Side-chain changes in a minibinder against a YCII-related domain-containing protein

The site on this target, a YCII-related domain-containing protein from Sordariomycetes, poses a mixed chemical problem. A binder must pair with the backbone of an extended N-terminal segment, cover a helical surface where aromatic and charged side chains lie together, and accommodate an acidic loop. All structures and effects on binding described here come from computation, and none is measured in an experiment.

Target sequence: MASRWATLKLLSLNPALPPPFRPLASASFLPKFCAARKMTSEATPRKYEWLVVIPDLPGVLDKRFIVRPKHFEGMQAFVESGEWKMGGALLDEVPKDDDPASLKMSGSTLVAVASSREEIMEVLKADPYAKEGVWDLDKVQMWPFKCAFRKP

The starting design is a 92-residue minibinder that meets the target with four strands and a helix, its fourth strand pairing with the target's N-terminal strand.

Starting sequence: GYSSEYEKIKLPDATIYISGYGNRKEDGTARLTYLVDIVYEGETYFEIAVLEGPPSVTEEEIAEDLKELMEDAKPIALALAEYVKEQVAKMQ

Co-folded model of the target and the binder:
Amino acid sequence: MASRWATLKLLSLNPALPPPFRPLASASFLPKFCAARKMTSEATPRKYEWLVVIPDLPGVLDKRFIVRPKHFEGMQAFVESGEWKMGGALLDEVPKDDDPASLKMSGSTLVAVASSREEIMEVLKADPYAKEGVWDLDKVQMWPFKCAFRKP
Amino acid sequence: GYSSEYEKIKLPDATIYISGYGNRKEDGTARLTYLVDIVYEGETYFEIAVLEGPPSVTEEEIAEDLKELMEDAKPIALALAEYVKEQVAKMQ
Repeated sequence: MASRWATLKLLSLNPALPPPFRPLASASFLPKFCAARKMTSEATPRKYEWLVVIPDLPGVLDKRFIVRPKHFEGMQAFVESGEWKMGGALLDEVPKDDDPASLKMSGSTLVAVASSREEIMEVLKADPYAKEGVWDLDKVQMWPFKCAFRKP
Repeated sequence: GYSSEYEKIKLPDATIYISGYGNRKEDGTARLTYLVDIVYEGETYFEIAVLEGPPSVTEEEIAEDLKELMEDAKPIALALAEYVKEQVAKMQ
């Protein structure tokens, strides 16, 4: 690679694999609570998981493939922080082979931690898929989500 | 504008898809991003890299260097596929 480029990030988005770091063998007893760290803002709603479904606009599959690397770049911070617990592409049919270029993608889904529907919509509007006209933000659906299980 | 590239590597037990995107930010800095999909035993594993260049990088250089990045990414993607296989084996 020409010397004019500097690497900013090398990132892994592999929730099915163990983390690259070692777990802390912490002396884990509960610390004395900073119970005094209660919320001081009455206007801030409780953070909760939301199941979010984001249909694509019609006819944008090629554009979705082109923009996809930039979308992945932007979502890394949410995955690392734990704000996004699960995510993926919605497909119009079960794939017939293992070629990612054959995927019939028609939208996105994610499980996001947020305080409100409005907070989630702000995040979606900033995404490259929204800015480049892949996602149909007028058809986003979301619900508070009580997770019963989450297997590896 | 933007530049985009892709490459597919079919292995006996996995499929690798490499996609690249080259663009310029609002502040004039250049960006190259590549994403590797590794499909192994019905699961997909993702790796991403982001590179940044000065505003002096031209649009032609972004497009040409993205193609060079795609070639450099092939041996990296092959090594990542081997890492994925090793990690999956340990989880079983």

Each candidate carries one change to the binder and is compared with the parent, the best design at that point.

1. Ser19Val changes a strand 2 serine that only grazes target Arg68 and Pro69. For this change, the predicted verdict on binding is strongly unfavorable. No reliable model of the complex emerges, so the valine's contacts are unknown. A side chain that branches at its β-carbon and cannot hydrogen bond may fit poorly beside the arginine. The starting design remains the parent.

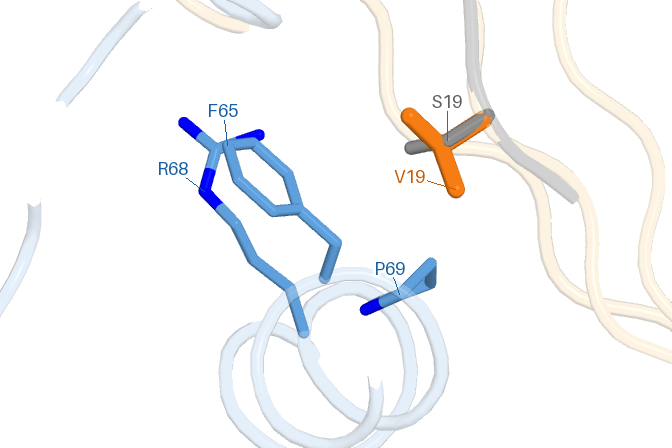
Ser19Val laid onto the parent's pose, with the old side chain in gray, the new one in orange, and target Phe65, Arg68 and Pro69 in blue. Each close-up shows one of several predicted models, with close polar atoms joined by dashes; some don't hold up in repeat predictions, and the text doesn't count them.

2. Val50Ile enlarges a strand 4 residue that pairs through its backbone with target Leu8 and Lys9 and rests against both, as well as Glu73. Predicted binding with Val50Ile worsens sharply. The candidate cannot be placed on the target with confidence. One possibility is that the junction of the paired strands has no room for an extra carbon. Val50 stays.

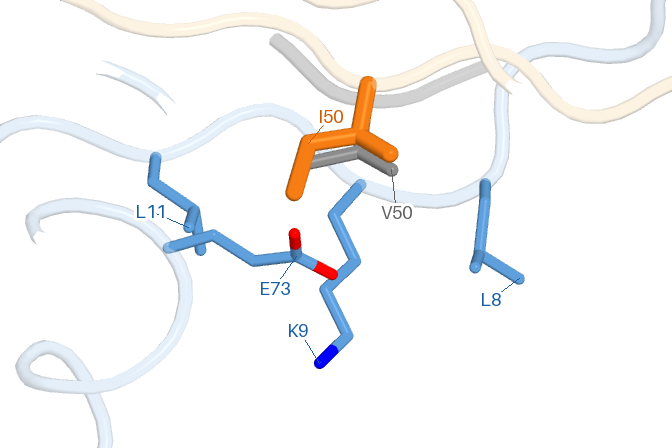
Val50Ile with target Leu8, Lys9, Leu11 and Glu73.

3. Ser19Asp puts a negative charge in place of the serine that lightly contacts target Arg68 and Pro69. The change is computed to be highly unfavorable for binding, and the binder's position is uncertain. Although an acid might be expected to suit the arginine, aspartate may be too short to align with it, leaving a charge partly buried against proline. The parent is unchanged.

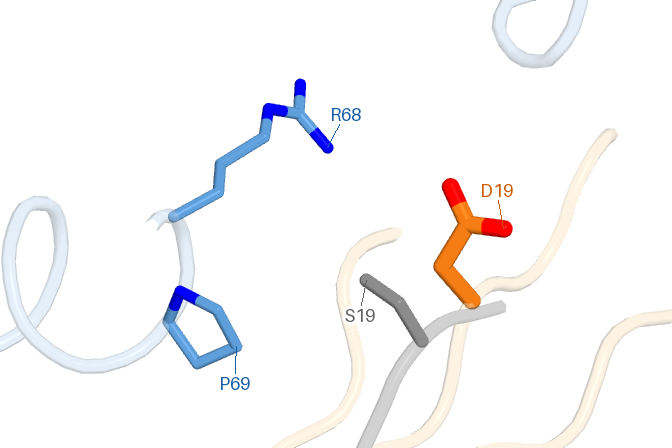
Ser19Asp with target Arg68 and Pro69.

4. Ser19Gln replaces the same serine, at the fringe of target Arg68 and Pro69, with a longer, neutral amide. As far as predicted binding goes, the change is highly beneficial. Gln19 hydrogen bonds to target Arg68 and the backbone of Phe65, and lies against Phe65 and Pro69. Binder Tyr6 also gains a hydrogen bond to target Asp99 and contact with Ala101, while binder Val39 loses target Asp98. Glutamine probably combines the reach and hydrogen bonding that serine, valine and aspartate cannot offer together. This candidate becomes the parent.

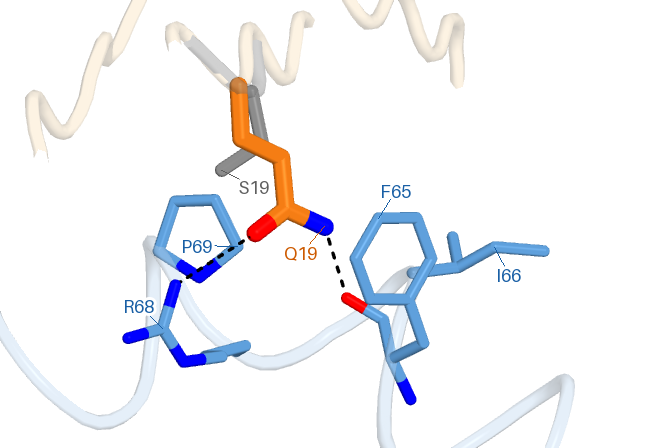
Ser19Gln with target Phe65, Ile66, Arg68 and Pro69.

5. Tyr17Lys replaces a strand 2 tyrosine that lies against the target loop at Asp98, Asp99 and Pro100. Set against the parent, the candidate is predicted to bind far more weakly. It yields no dependable bound structure. Lysine complements the loop's charge, so the result suggests that the ring's broad packing surface matters more here. Tyr17 is retained.

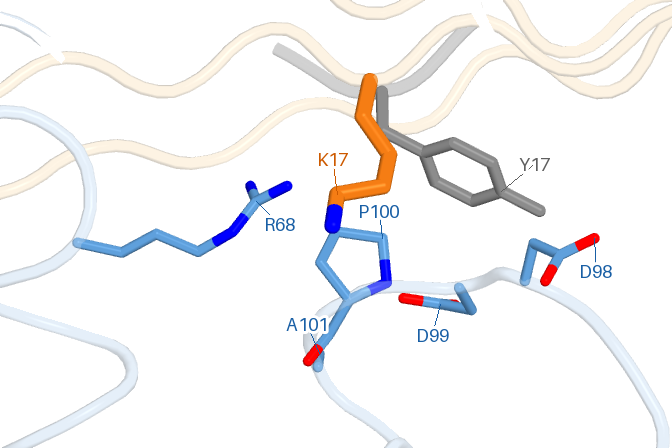
Tyr17Lys laid onto the parent's pose, with target Arg68, Asp98, Asp99, Pro100 and Ala101.

6. Glu61Leu removes a charge from the binder helix, where the glutamate packs against target Arg4 and forms a salt bridge with it. The computed verdict on binding is neutral. Leucine keeps the packing without the salt bridge. Elsewhere, binder Asp65 gains contact with target Met1, and binder Pro54 loses target Arg4. The bridge may be dispensable because Asp65 can also pair with that arginine. The parent keeps Glu61.

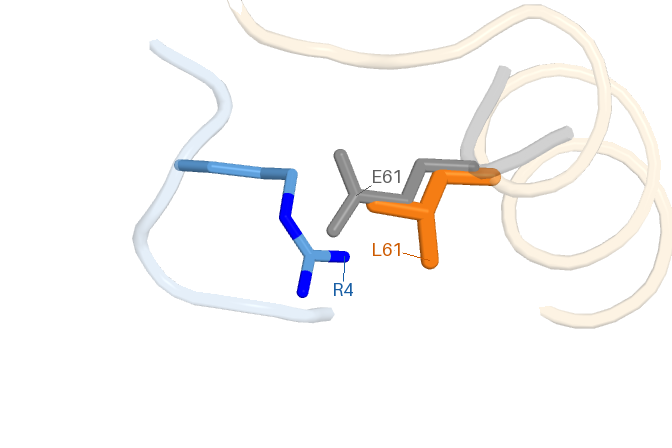
Glu61Leu with target Arg4.

7. Leu35Val shortens a strand 3 side chain that sits against Arg68, Pro69 and Phe72 of the target helix. Modelled binding with Leu35Val worsens. Valine still meets Pro69 and Phe72 but no longer reaches Arg68. Among several shifts elsewhere, target Glu73 loses its hydrogen bond from binder Thr33 and its contact with binder Ile48. Branching close to the backbone may alter how the sheet sits on the target helix. Leu35 stays.

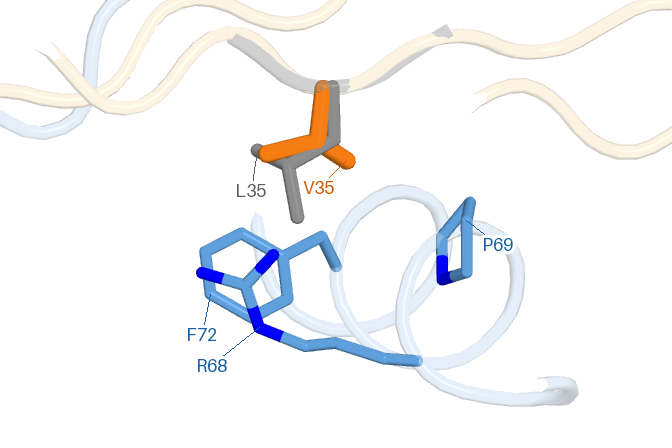
Leu35Val with target Arg68, Pro69 and Phe72.

8. Ile48Leu moves the branch point of a strand 4 residue that shares backbone hydrogen bonding with target Leu11 and contacts Leu11, Phe72 and Glu73. The change is predicted to be neutral for binding. Leucine preserves all of these interactions, which suggests that either isomer can fill the space between the target's strand and helix. The parent keeps Ile48.

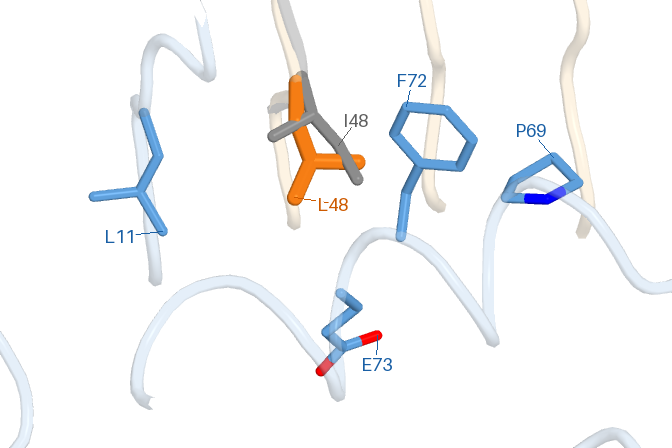
Ile48Leu with target Leu11, Pro69, Phe72 and Glu73.

9. Gly53Phe adds an aromatic ring at the end of strand 4, where glycine just brushes target Arg4 and Trp5. In terms of computed binding, the change is neutral. Phe53 lies against target Trp5 and Ala6, but among other rearrangements binder Ala30 and Leu32 lose contact with Trp5. The ring appears to trade one way of covering the tryptophan for another, and it is not carried forward.

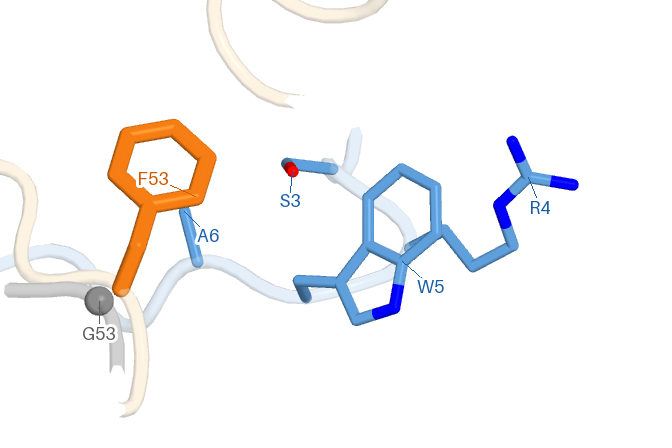
Gly53Phe with target Ser3, Arg4, Trp5 and Ala6.

10. Gln87Trp enlarges a residue late in the binder helix that touches target Leu17 and Pro18. Candidate and parent are expected to bind about equally. Tryptophan retains those neighbors, adds packing with target Ala16 and hydrogen bonds to its backbone. The added contacts bring no clear benefit, perhaps because this loop is exposed or mobile. Gln87 remains.

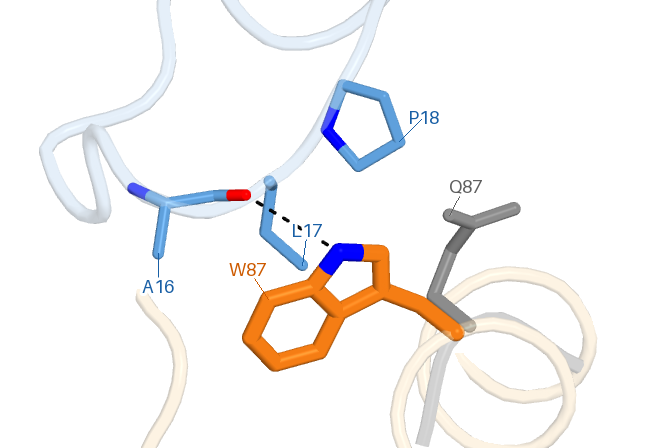
Gln87Trp with target Ala16, Leu17 and Pro18.

11. Leu51Ile introduces β-branching at a strand 4 position that rests on target Trp5. For Leu51Ile, the predicted binding verdict is neutral. Isoleucine still meets Trp5. Neighboring binder Val50 loses its backbone bond to target Leu8 and its packing with Leu8 and Lys9, while gains include a hydrogen bond between binder Glu47 and target Asn14. These shifts may offset each other. The parent is unchanged.

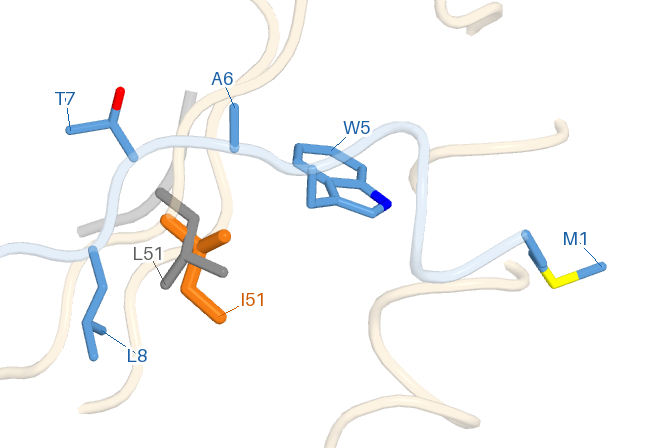
Leu51Ile with target Met1, Trp5, Ala6, Thr7 and Leu8.

12. Leu51Met replaces the same leucine, beside target Trp5, with a longer, unbranched side chain. Predicted binding with Leu51Met holds. Methionine contacts both Trp5 and Met1 of the target, and binder Ile48 picks up target Leu13. Position 51 seems to accept hydrophobic side chains of similar size in several shapes. Leu51 stays.

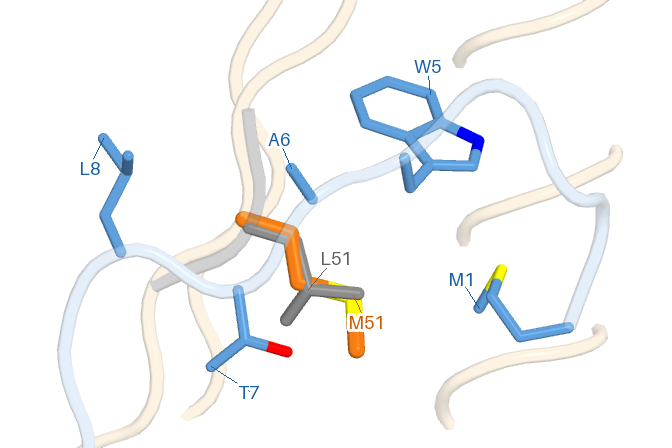
Leu51Met with target Met1, Trp5, Ala6, Thr7 and Leu8.

13. Leu35Ile substitutes an isomer for the strand 3 leucine that contacts target Arg68, Pro69 and Phe72. The change is strongly unfavorable for modelled binding. Isoleucine keeps the same partners, and binder Tyr17 even gains hydrogen bonds to the backbone of target Asp98 and Asp99. As with valine, however, binder Thr33 loses its hydrogen bond to target Glu73. Both substitutes are β-branched, which points to shape as the likely cause, although the contacts do not explain why isoleucine fares worse. Leu35 is retained.

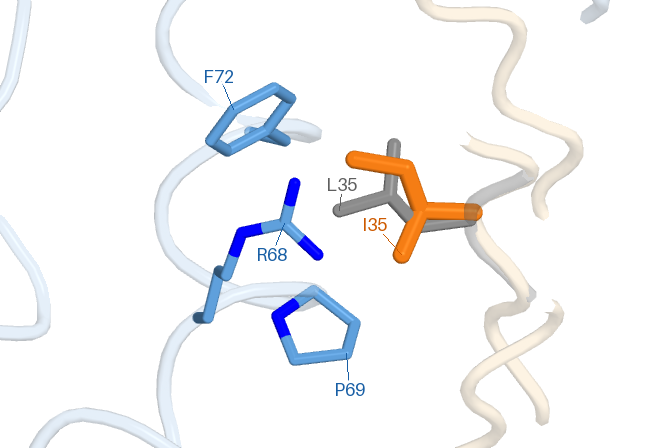
Leu35Ile with target Arg68, Pro69 and Phe72.

14. Glu52Asp shortens an acidic strand 4 residue whose backbone pairs with target Ala6. As far as binding the target goes, the change is predicted to be beneficial. Aspartate keeps the backbone pairing, and the only gain is a distant contact between binder Val39 and target Asp98. That contact also appears in candidates that do not improve, so the contacts leave this result unexplained. The candidate, carrying Gln19 and Asp52, becomes the parent.

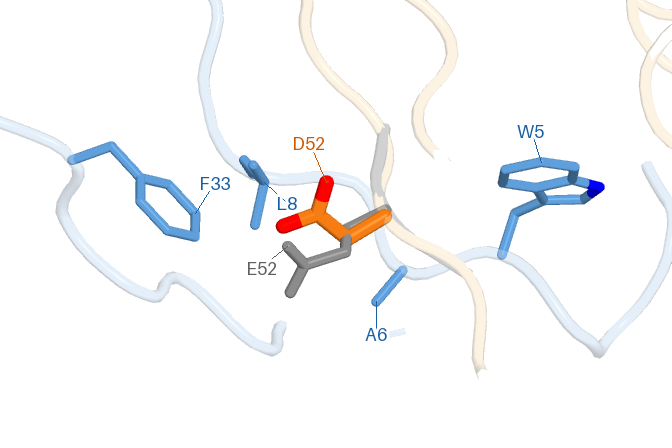
Glu52Asp with target Trp5, Ala6, Leu8 and Phe33.

15. Arg31Leu removes a strand 3 arginine that forms a salt bridge with target Glu73 but also lies near the positive charge of Lys70. Compared with the parent, the candidate is predicted to bind more weakly. Leucine makes only glancing contact with target Trp5, Lys70 and Glu73, while binder Tyr6 gains target Pro100. The salt bridge is probably worth more than relief from the nearby like charge. Arg31 stays.

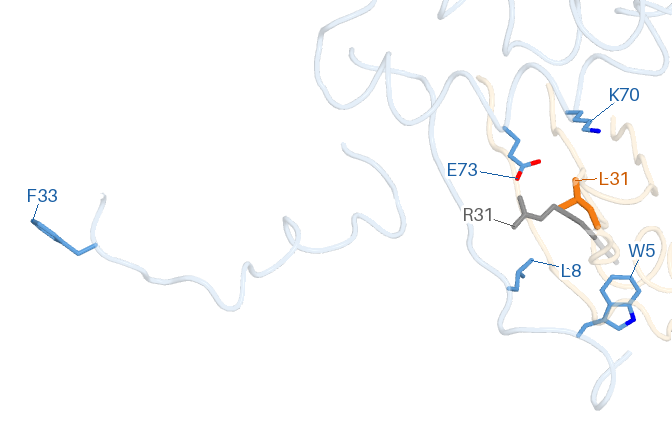
Arg31Leu with target Trp5, Leu8, Phe33, Lys70 and Glu73.

The best design overall carries Ser19Gln and Glu52Asp. Its predicted binding is far better than that of the starting design, and its interface is modelled with confidence.

Final sequence: GYSSEYEKIKLPDATIYIQGYGNRKEDGTARLTYLVDIVYEGETYFEIAVLDGPPSVTEEEIAEDLKELMEDAKPIALALAEYVKEQVAKMQ

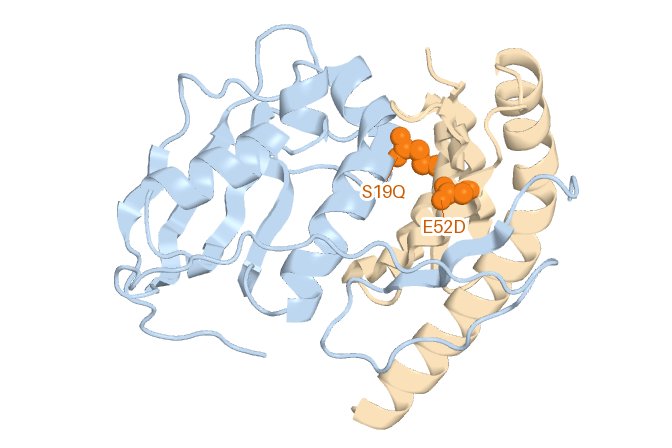
The final complex, with the target in pale blue, the binder in pale orange, and the side chains from Ser19Gln and Glu52Asp as orange spheres.

The predictions favor a binder that pairs its edge strand with the target, through the backbones of binder residues 46, 48 and 52, and fits its sheet closely against the target's helix and acidic loop. On that sheet they favor a long, neutral hydrogen-bonding side chain at position 19, tyrosine at 17, leucine at 35, a compact valine at 50, and arginine at 31 to pair with target Glu73. Aspartate is preferred to glutamate at 52, for reasons that remain unclear.

The predictions disfavor valine or aspartate at binder position 19, β-branching at 35, the larger isoleucine at 50 and loss of the charge at 31. Opposite charge alone does not appear sufficient at either 17 or 19. Positions 48 and 51 tolerate the similar hydrophobic residues tested, while leucine at 61 and large rings at 53 and 87 bring no predicted gain in binding.